An exposed β-strand edge offers backbone hydrogen bonds to almost any partner, so a binder must also match the particular side chains around it. On the DUF1667 domain-containing protein from Enterocloster, the edge is rich in serine and threonine and is flanked by a cysteine-bearing loop and a helical surface that mixes hydrophobic and charged residues.

Target sequence: MTKNITCVICPSGCNIVVEGKGTDISSVKGNRCPRGKEYAINEFKCPVRTLTSSVAVRHGEQPVFSVRTTGPVPKDKIKECMGVITSLEVEAPIGMYQQIVHNISDTGVDVVATTCIKRV

Starting minibinder, 68 residues: GRIEREWFEEKEKGDRLIIEQFIEIDGFINAIVYFYRKNILYLVFGVEFKSSEKEEAKKIVDEIVELQ

Co-folded model of the target and the binder:
């Protein structure tokens, strides 16, 4: 399998061609630095992305609060993760950085509050 | 960072208005999706993609919207 990966490590935006199968990398071409090569290998093996969302709150002074994942999640799990997050309803009060979901969709990543909500 | 490009897409699904906002900054596209019912915002989510993933970002966002 061959993937063209645009490196985002620096402004150069190298187009890196990675060949391999699953986690077995057979070639990496087009990188201009070791960090670009490492980035492209990781992106080939397991692309990851950052998620944020609102979540419904019961008995809060406002009807929703914000959350984020504590780290990026695998790209192929974004839909599953967002399905979980968008279906949540949590009881106020909500504390800043309160853990809302542990190990979302078996990613090793948690979901935490990024705002606080007082109870009414 | 500074916004390099920004565009919006609007959808209606039943009694819902859905606005998809895509903001390109420094090699990334931030997709932010807003859901309104009867002019009340009730859900917002965001996903960060690479600028090279514009078509895939749209597809994934639309799939998440369909789950709602």

All structures and effects on binding were computed rather than measured. In the starting model, Val44, Gly46 and Glu48 on the binder's fourth strand paired with the backbone of target Ser54, Thr52 and Thr50. The binder's helix lay against target Lys75, Ile78, Lys79 and Met82.

## Trial 1: Gln68Tyr

Gln68Tyr was predicted to be harmful relative to the starting design, which remained the current lead. The binder's C-terminal glutamine had hydrogen-bonded to target Thr86. The variant could not be placed reliably, leaving the cause unclear.

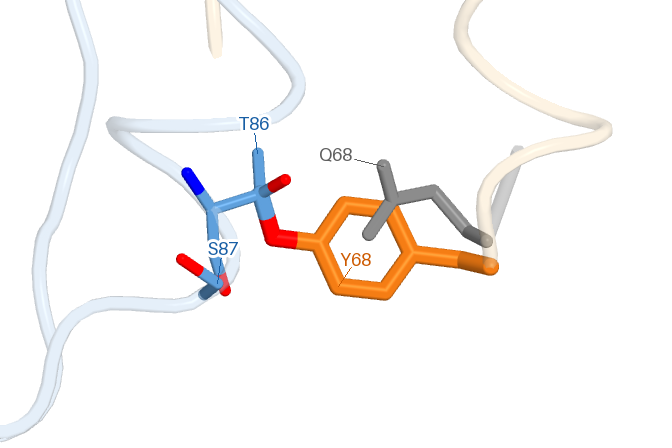
Gln68Tyr is shown near target Thr86 and Ser87, with the old side chain gray, the new one orange and target residues blue. In every panel, a dashed line is a polar contact in that particular model; the description keeps to bonds found in a majority of the models.

## Trial 2: Lys50Pro

With Lys50Pro, predicted affinity increased, and the mutation was kept. This fourth-strand lysine had hydrogen-bonded to target Tyr39 and the Thr6 backbone and formed a salt bridge with Glu43, but it also lay close to the positive Arg49. Proline gave up those bonds while still touching Arg49, which binder Phe49 now reached too. Relief of charge repulsion may have outweighed the losses.

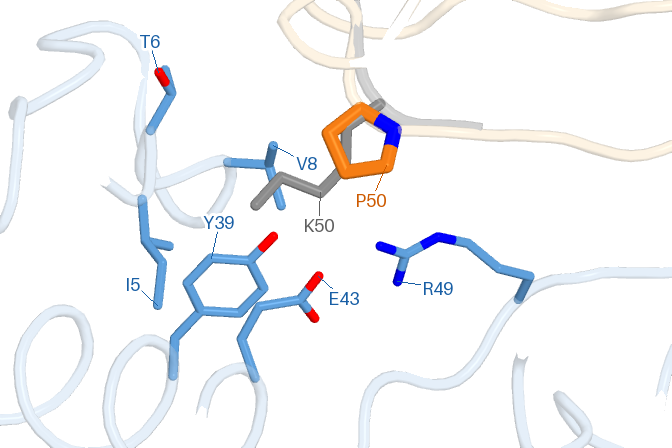
Lys50Pro is shown with target Ile5, Thr6, Val8, Tyr39, Glu43 and Arg49.

## Trial 3: Gly27Lys

Gly27Lys was computed to be favorable and joined the current lead. The loop glycine had only grazed target Val8, whereas lysine lay along Val8, Pro11 and Gly13 and hydrogen-bonded to the Cys10 backbone. A long aliphatic chain ending in a donor plausibly suits this loop's nonpolar surface and exposed carbonyls.

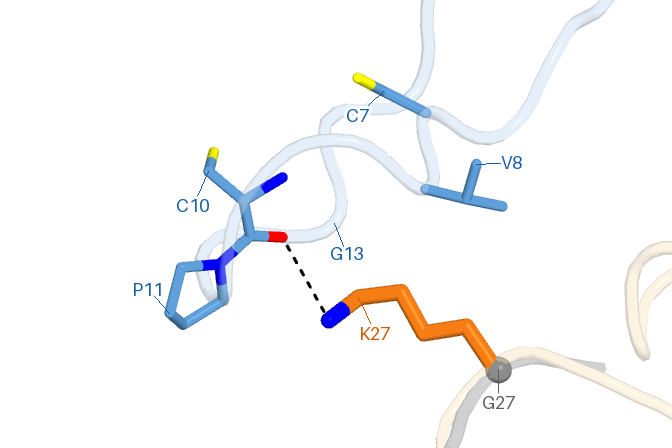
Gly27Lys is shown beside target Cys7, Val8, Cys10, Pro11 and Gly13.

## Trial 4: Tyr42Gln

The Tyr42Gln variant was expected to be a weaker binder and was dropped. Tyrosine on the fourth strand had brushed target Ser54 and Val64, and glutamine brushed only Val64. Such marginal contacts explain little; the ring may instead have supported the binder's fold.

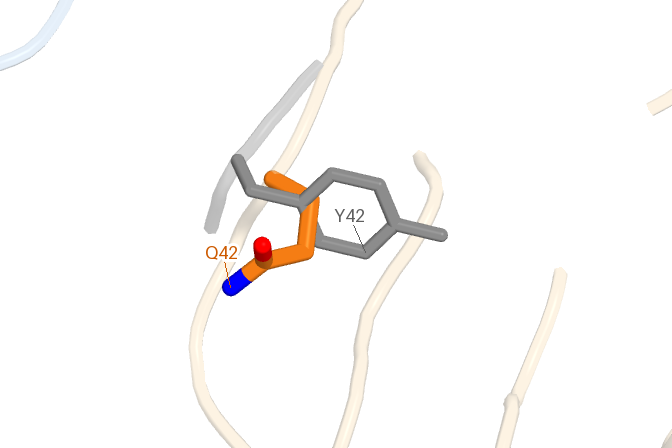
Tyr42Gln is shown with no target residue near enough to draw.

## Trial 5: Glu48Ala

Glu48Ala was predicted to destabilize the complex and was not kept. The backbone hydrogen bond to target Thr50 persisted, so the contacts did not account for the result.

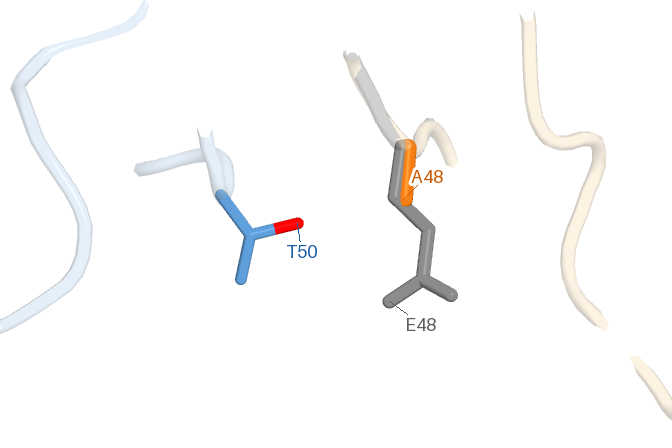
Glu48Ala is shown opposite target Thr50.

## Trial 6: Tyr42Met + Phe45Tyr

Tyr42Met + Phe45Tyr was computed to be unfavorable and was discarded. Met42 skimmed target Val64, and Tyr45 retained phenylalanine's contacts with target Ser53 and Met82. Binder Val44 lost its hydrogen bond to target Ser53, and binder Val47 and Ile60 left target Ile78 and Lys75, although binder Phe49 and Pro50 gained contacts. The strand may have shifted in response to either mutation.

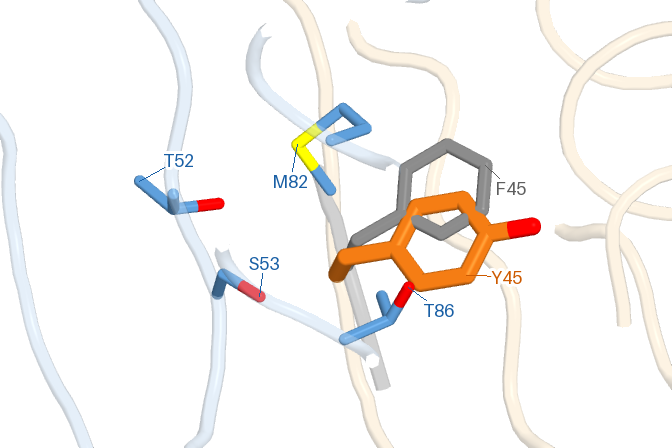
Phe45Tyr is shown with target Thr52, Ser53, Met82 and Thr86.

## Trial 7: Phe49Leu

Phe49Leu sharply decreased predicted affinity, so phenylalanine stayed. Its ring had rested against target Arg49 from the fourth strand, and no dependable pose emerged for the variant. An aromatic face may suit the arginine better than leucine does, or may brace the binder itself.

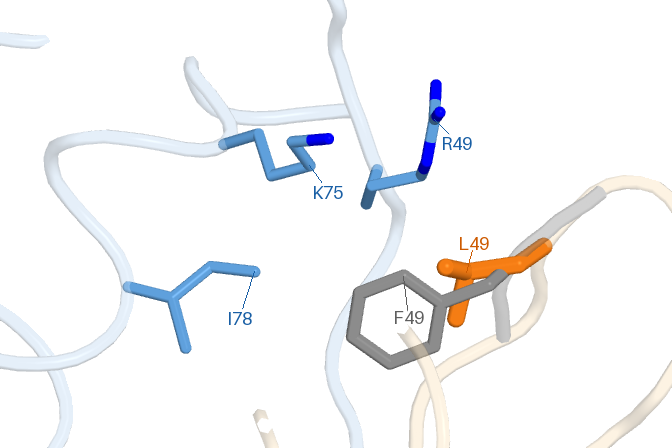
Phe49Leu is shown with target Arg49, Lys75 and Ile78.

## Trial 8: Glu53Asn + Glu63Phe

Glu53Asn + Glu63Phe was predicted to be very harmful and was rejected. In the binder's loop, salt bridges from Glu53 to target Arg49 and Lys75 gave way to a hydrogen bond with Arg49. On its helix, Phe63 touched target Lys79 and Met82 but lacked the former salt bridge to Lys79, and packing against target Lys75 and Ile78 was disturbed. Removing acids from beside this basic surface was probably costly, though the trial did not separate the mutations.

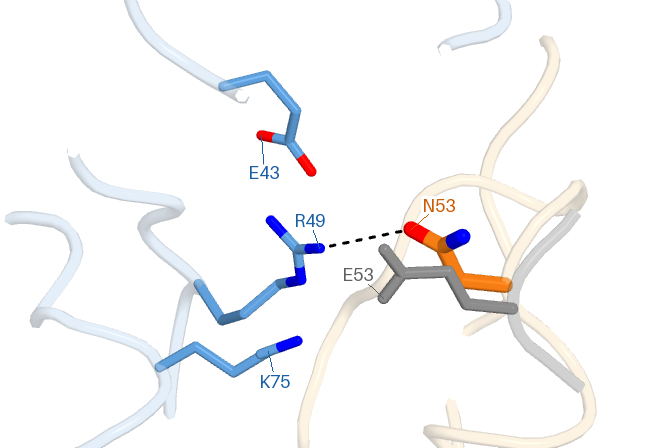
Glu53Asn is shown with target Glu43, Arg49 and Lys75.

## Trial 9: Lys27Tyr + Ser52Leu

Lys27Tyr + Ser52Leu was expected to give a much weaker binder, and neither was retained. Tyr27 covered the same target loop and reached Thr6, but hydrogen-bonded to the backbone of Pro11 instead of Cys10. Leu52, in another binder loop, met Thr6 more fully than serine had. The added packing evidently did not compensate, and either mutation could have been responsible.

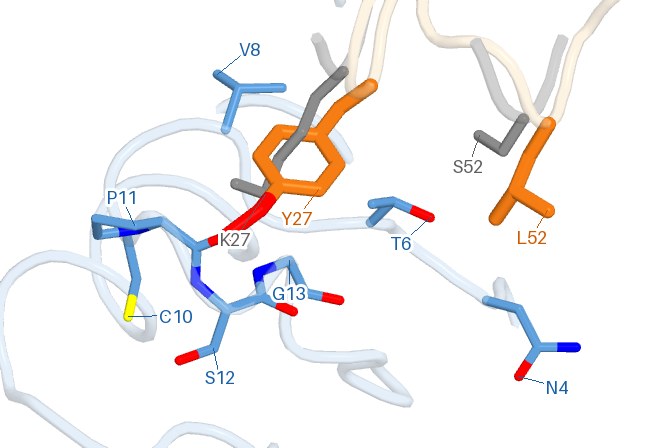
Lys27Tyr + Ser52Leu is shown with target residues including Thr6, Val8, Cys10 and Pro11.

## Trial 10: Val47Lys + Ile60Phe

Val47Lys + Ile60Phe was predicted to destabilize the complex severely, leaving the current lead unchanged. Val47 on the binder's strand and Ile60 on its helix had both contacted target Ile78. The variant's placement was uncertain, but a buried charge, an oversized ring or both could have disrupted this hydrophobic junction.

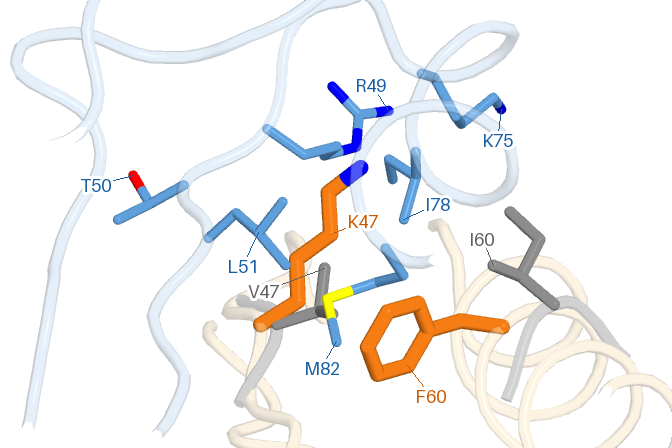
Val47Lys + Ile60Phe is overlaid on the earlier design's pose, near target Leu51, Lys75, Ile78 and Met82.

## Trial 11: Phe45Met

With Phe45Met, predicted affinity decreased, and the mutation was set aside. Both side chains reached from the fourth strand to target Ser53 and Met82. The unchanged partners offered no explanation, though a rigid ring may fill this space better than a flexible chain.

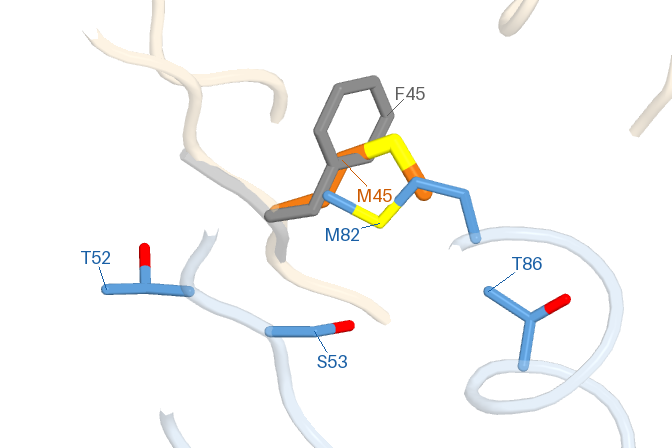
Phe45Met is shown with target Thr52, Ser53, Met82 and Thr86.

## Trial 12: Lys27Ala + Leu43Ala

Lys27Ala + Leu43Ala was computed to be unfavorable and was not adopted. Ala27 still touched target Val8 but lost Pro11, Gly13 and the bond to Cys10. Ala43, on the fourth strand, stayed against target Thr86. The result was consistent with the lysine's earlier benefit, although shortening Leu43 may also have contributed.

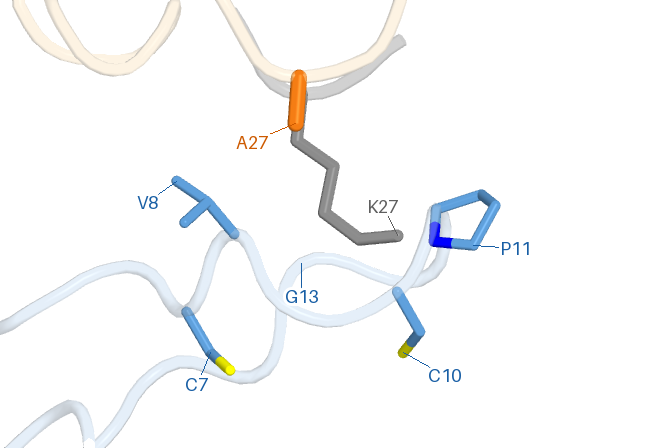
Lys27Ala is shown beside target Cys7, Val8, Cys10, Pro11 and Gly13.

## Trial 13: Val44His

Val44His was predicted to stabilize the complex and was carried forward. Histidine preserved the strand's backbone hydrogen bonds to target Ser53 and Ser54, settled against both residues and added a hydrogen bond to Ser66. A polar ring probably suits this serine patch better than valine. The gain came despite binder Gln68 losing its hydrogen bond to target Thr86.

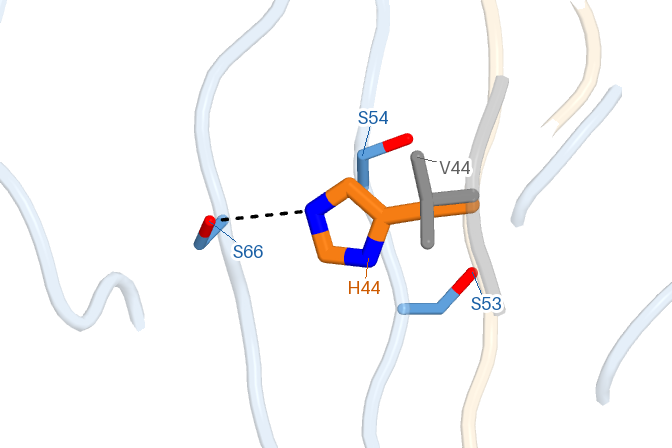
Val44His is shown with target Ser53, Ser54 and Ser66.

## Trial 14: Glu63Ala

Glu63Ala was predicted to be harmless but brought no clear gain, so the current lead stood. Alanine on the binder's helix lost the salt bridge and most contact with target Lys79. That ion pair seemed dispensable, suggesting that the penalty in trial 8 came from Glu53Asn or the introduced phenylalanine.

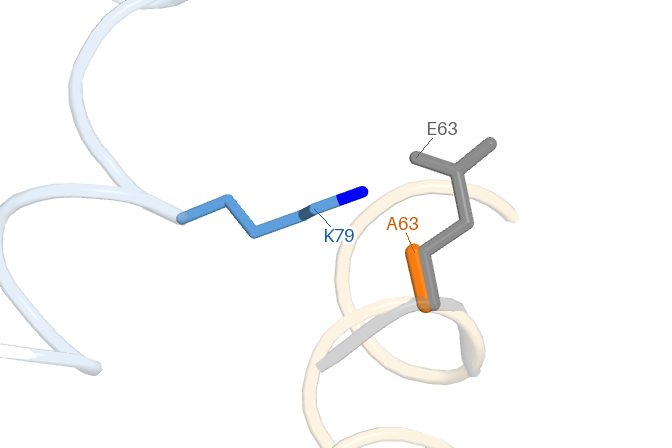
Glu63Ala is shown beside target Lys79.

## Trial 15: Gln68Arg

Gln68Arg was computed to be strongly unfavorable and was dropped. The terminal residue still touched target Thr86. Some packing appeared elsewhere, but binder His44 lost its packing against target Ser53 and its bond to Ser66. As with tyrosine, a larger residue here may have disturbed the binder's seating.

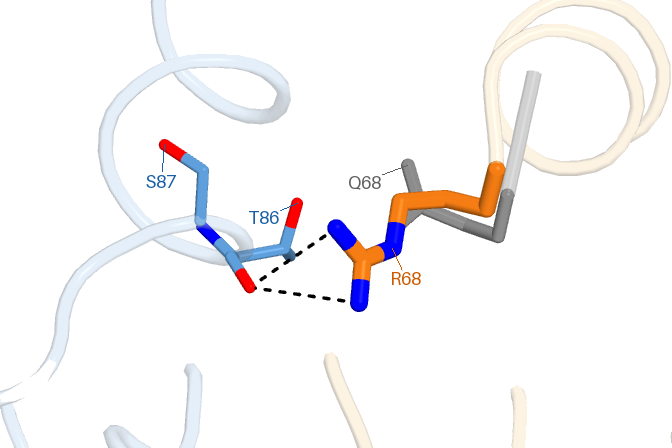
Gln68Arg is shown near target Thr86 and Ser87.

## Trial 16: Leu43Ser

Leu43Ser decreased predicted affinity, so leucine was retained. Serine abandoned target Thr86 and scarcely reached Ser54, while the binder's neighboring His44 traded its hydrogen bond to target Ser66 for one to Ser54. Hydrophobic bulk at position 43 may help hold this stretch of strand in place.

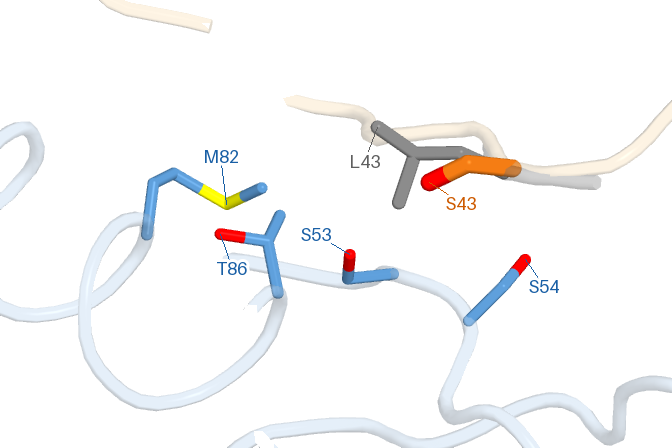
Leu43Ser is shown with target Ser53, Ser54, Met82 and Thr86.

## Trial 17: Arg16Ser + Ile29Leu

Arg16Ser + Ile29Leu was predicted to be helpful, and both were kept. These positions, on the binder's second and third strands, made no persistent target contact before or after. The effect was presumably indirect and could not be assigned to either mutation.

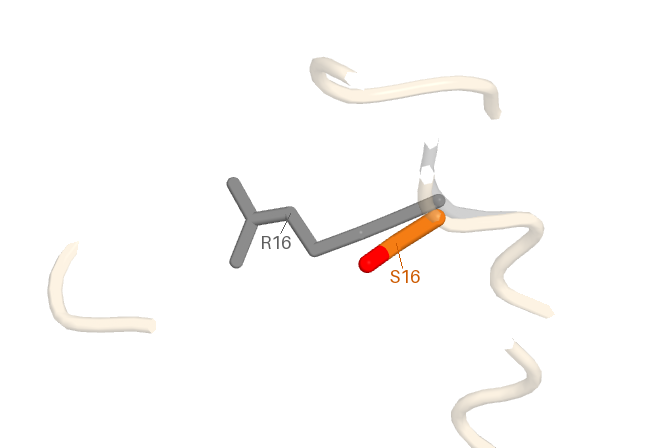
Arg16Ser is shown with no target residue near enough to draw.

## The resulting design and the target's preferences

The best design carried Arg16Ser + Gly27Lys + Ile29Leu + Val44His + Lys50Pro. Its interface was modelled with confidence, and it was expected to be a much stronger binder than the starting design.

Final sequence: GRIEREWFEEKEKGDSLIIEQFIEIDKFLNAIVYFYRKNILYLHFGVEFPSSEKEEAKKIVDEIVELQ

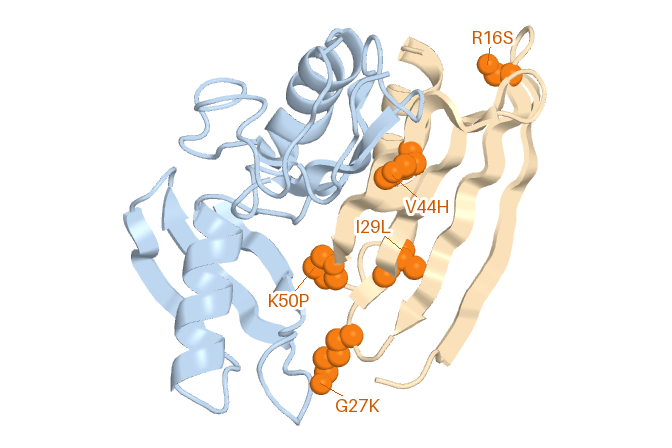
The final complex is shown with the target pale blue, the binder pale orange and side chains that differ from the start as orange spheres.

The predictions favored a binder strand paired through positions 44, 46 and 48 with target Ser54, Thr52 and Thr50. Along it, they preferred histidine at 44 for the serine patch, leucine at 43 against target Thr86, phenylalanine at 45 and 49, and proline over lysine at 50 beside target Arg49. Lysine at 27 engaged the target's Cys10 loop. Paired mutations suggested, less firmly, keeping aliphatic residues at 47 and 60 and an acid at 53 facing target Arg49 and Lys75.

The predictions argued against enlarging binder Gln68 or trimming Tyr42 and Glu48, despite their modest side-chain contacts, whereas Glu63 could be shortened. They also suggested avoiding positive charge next to target Arg49, even at the price of hydrogen bonds and a salt bridge.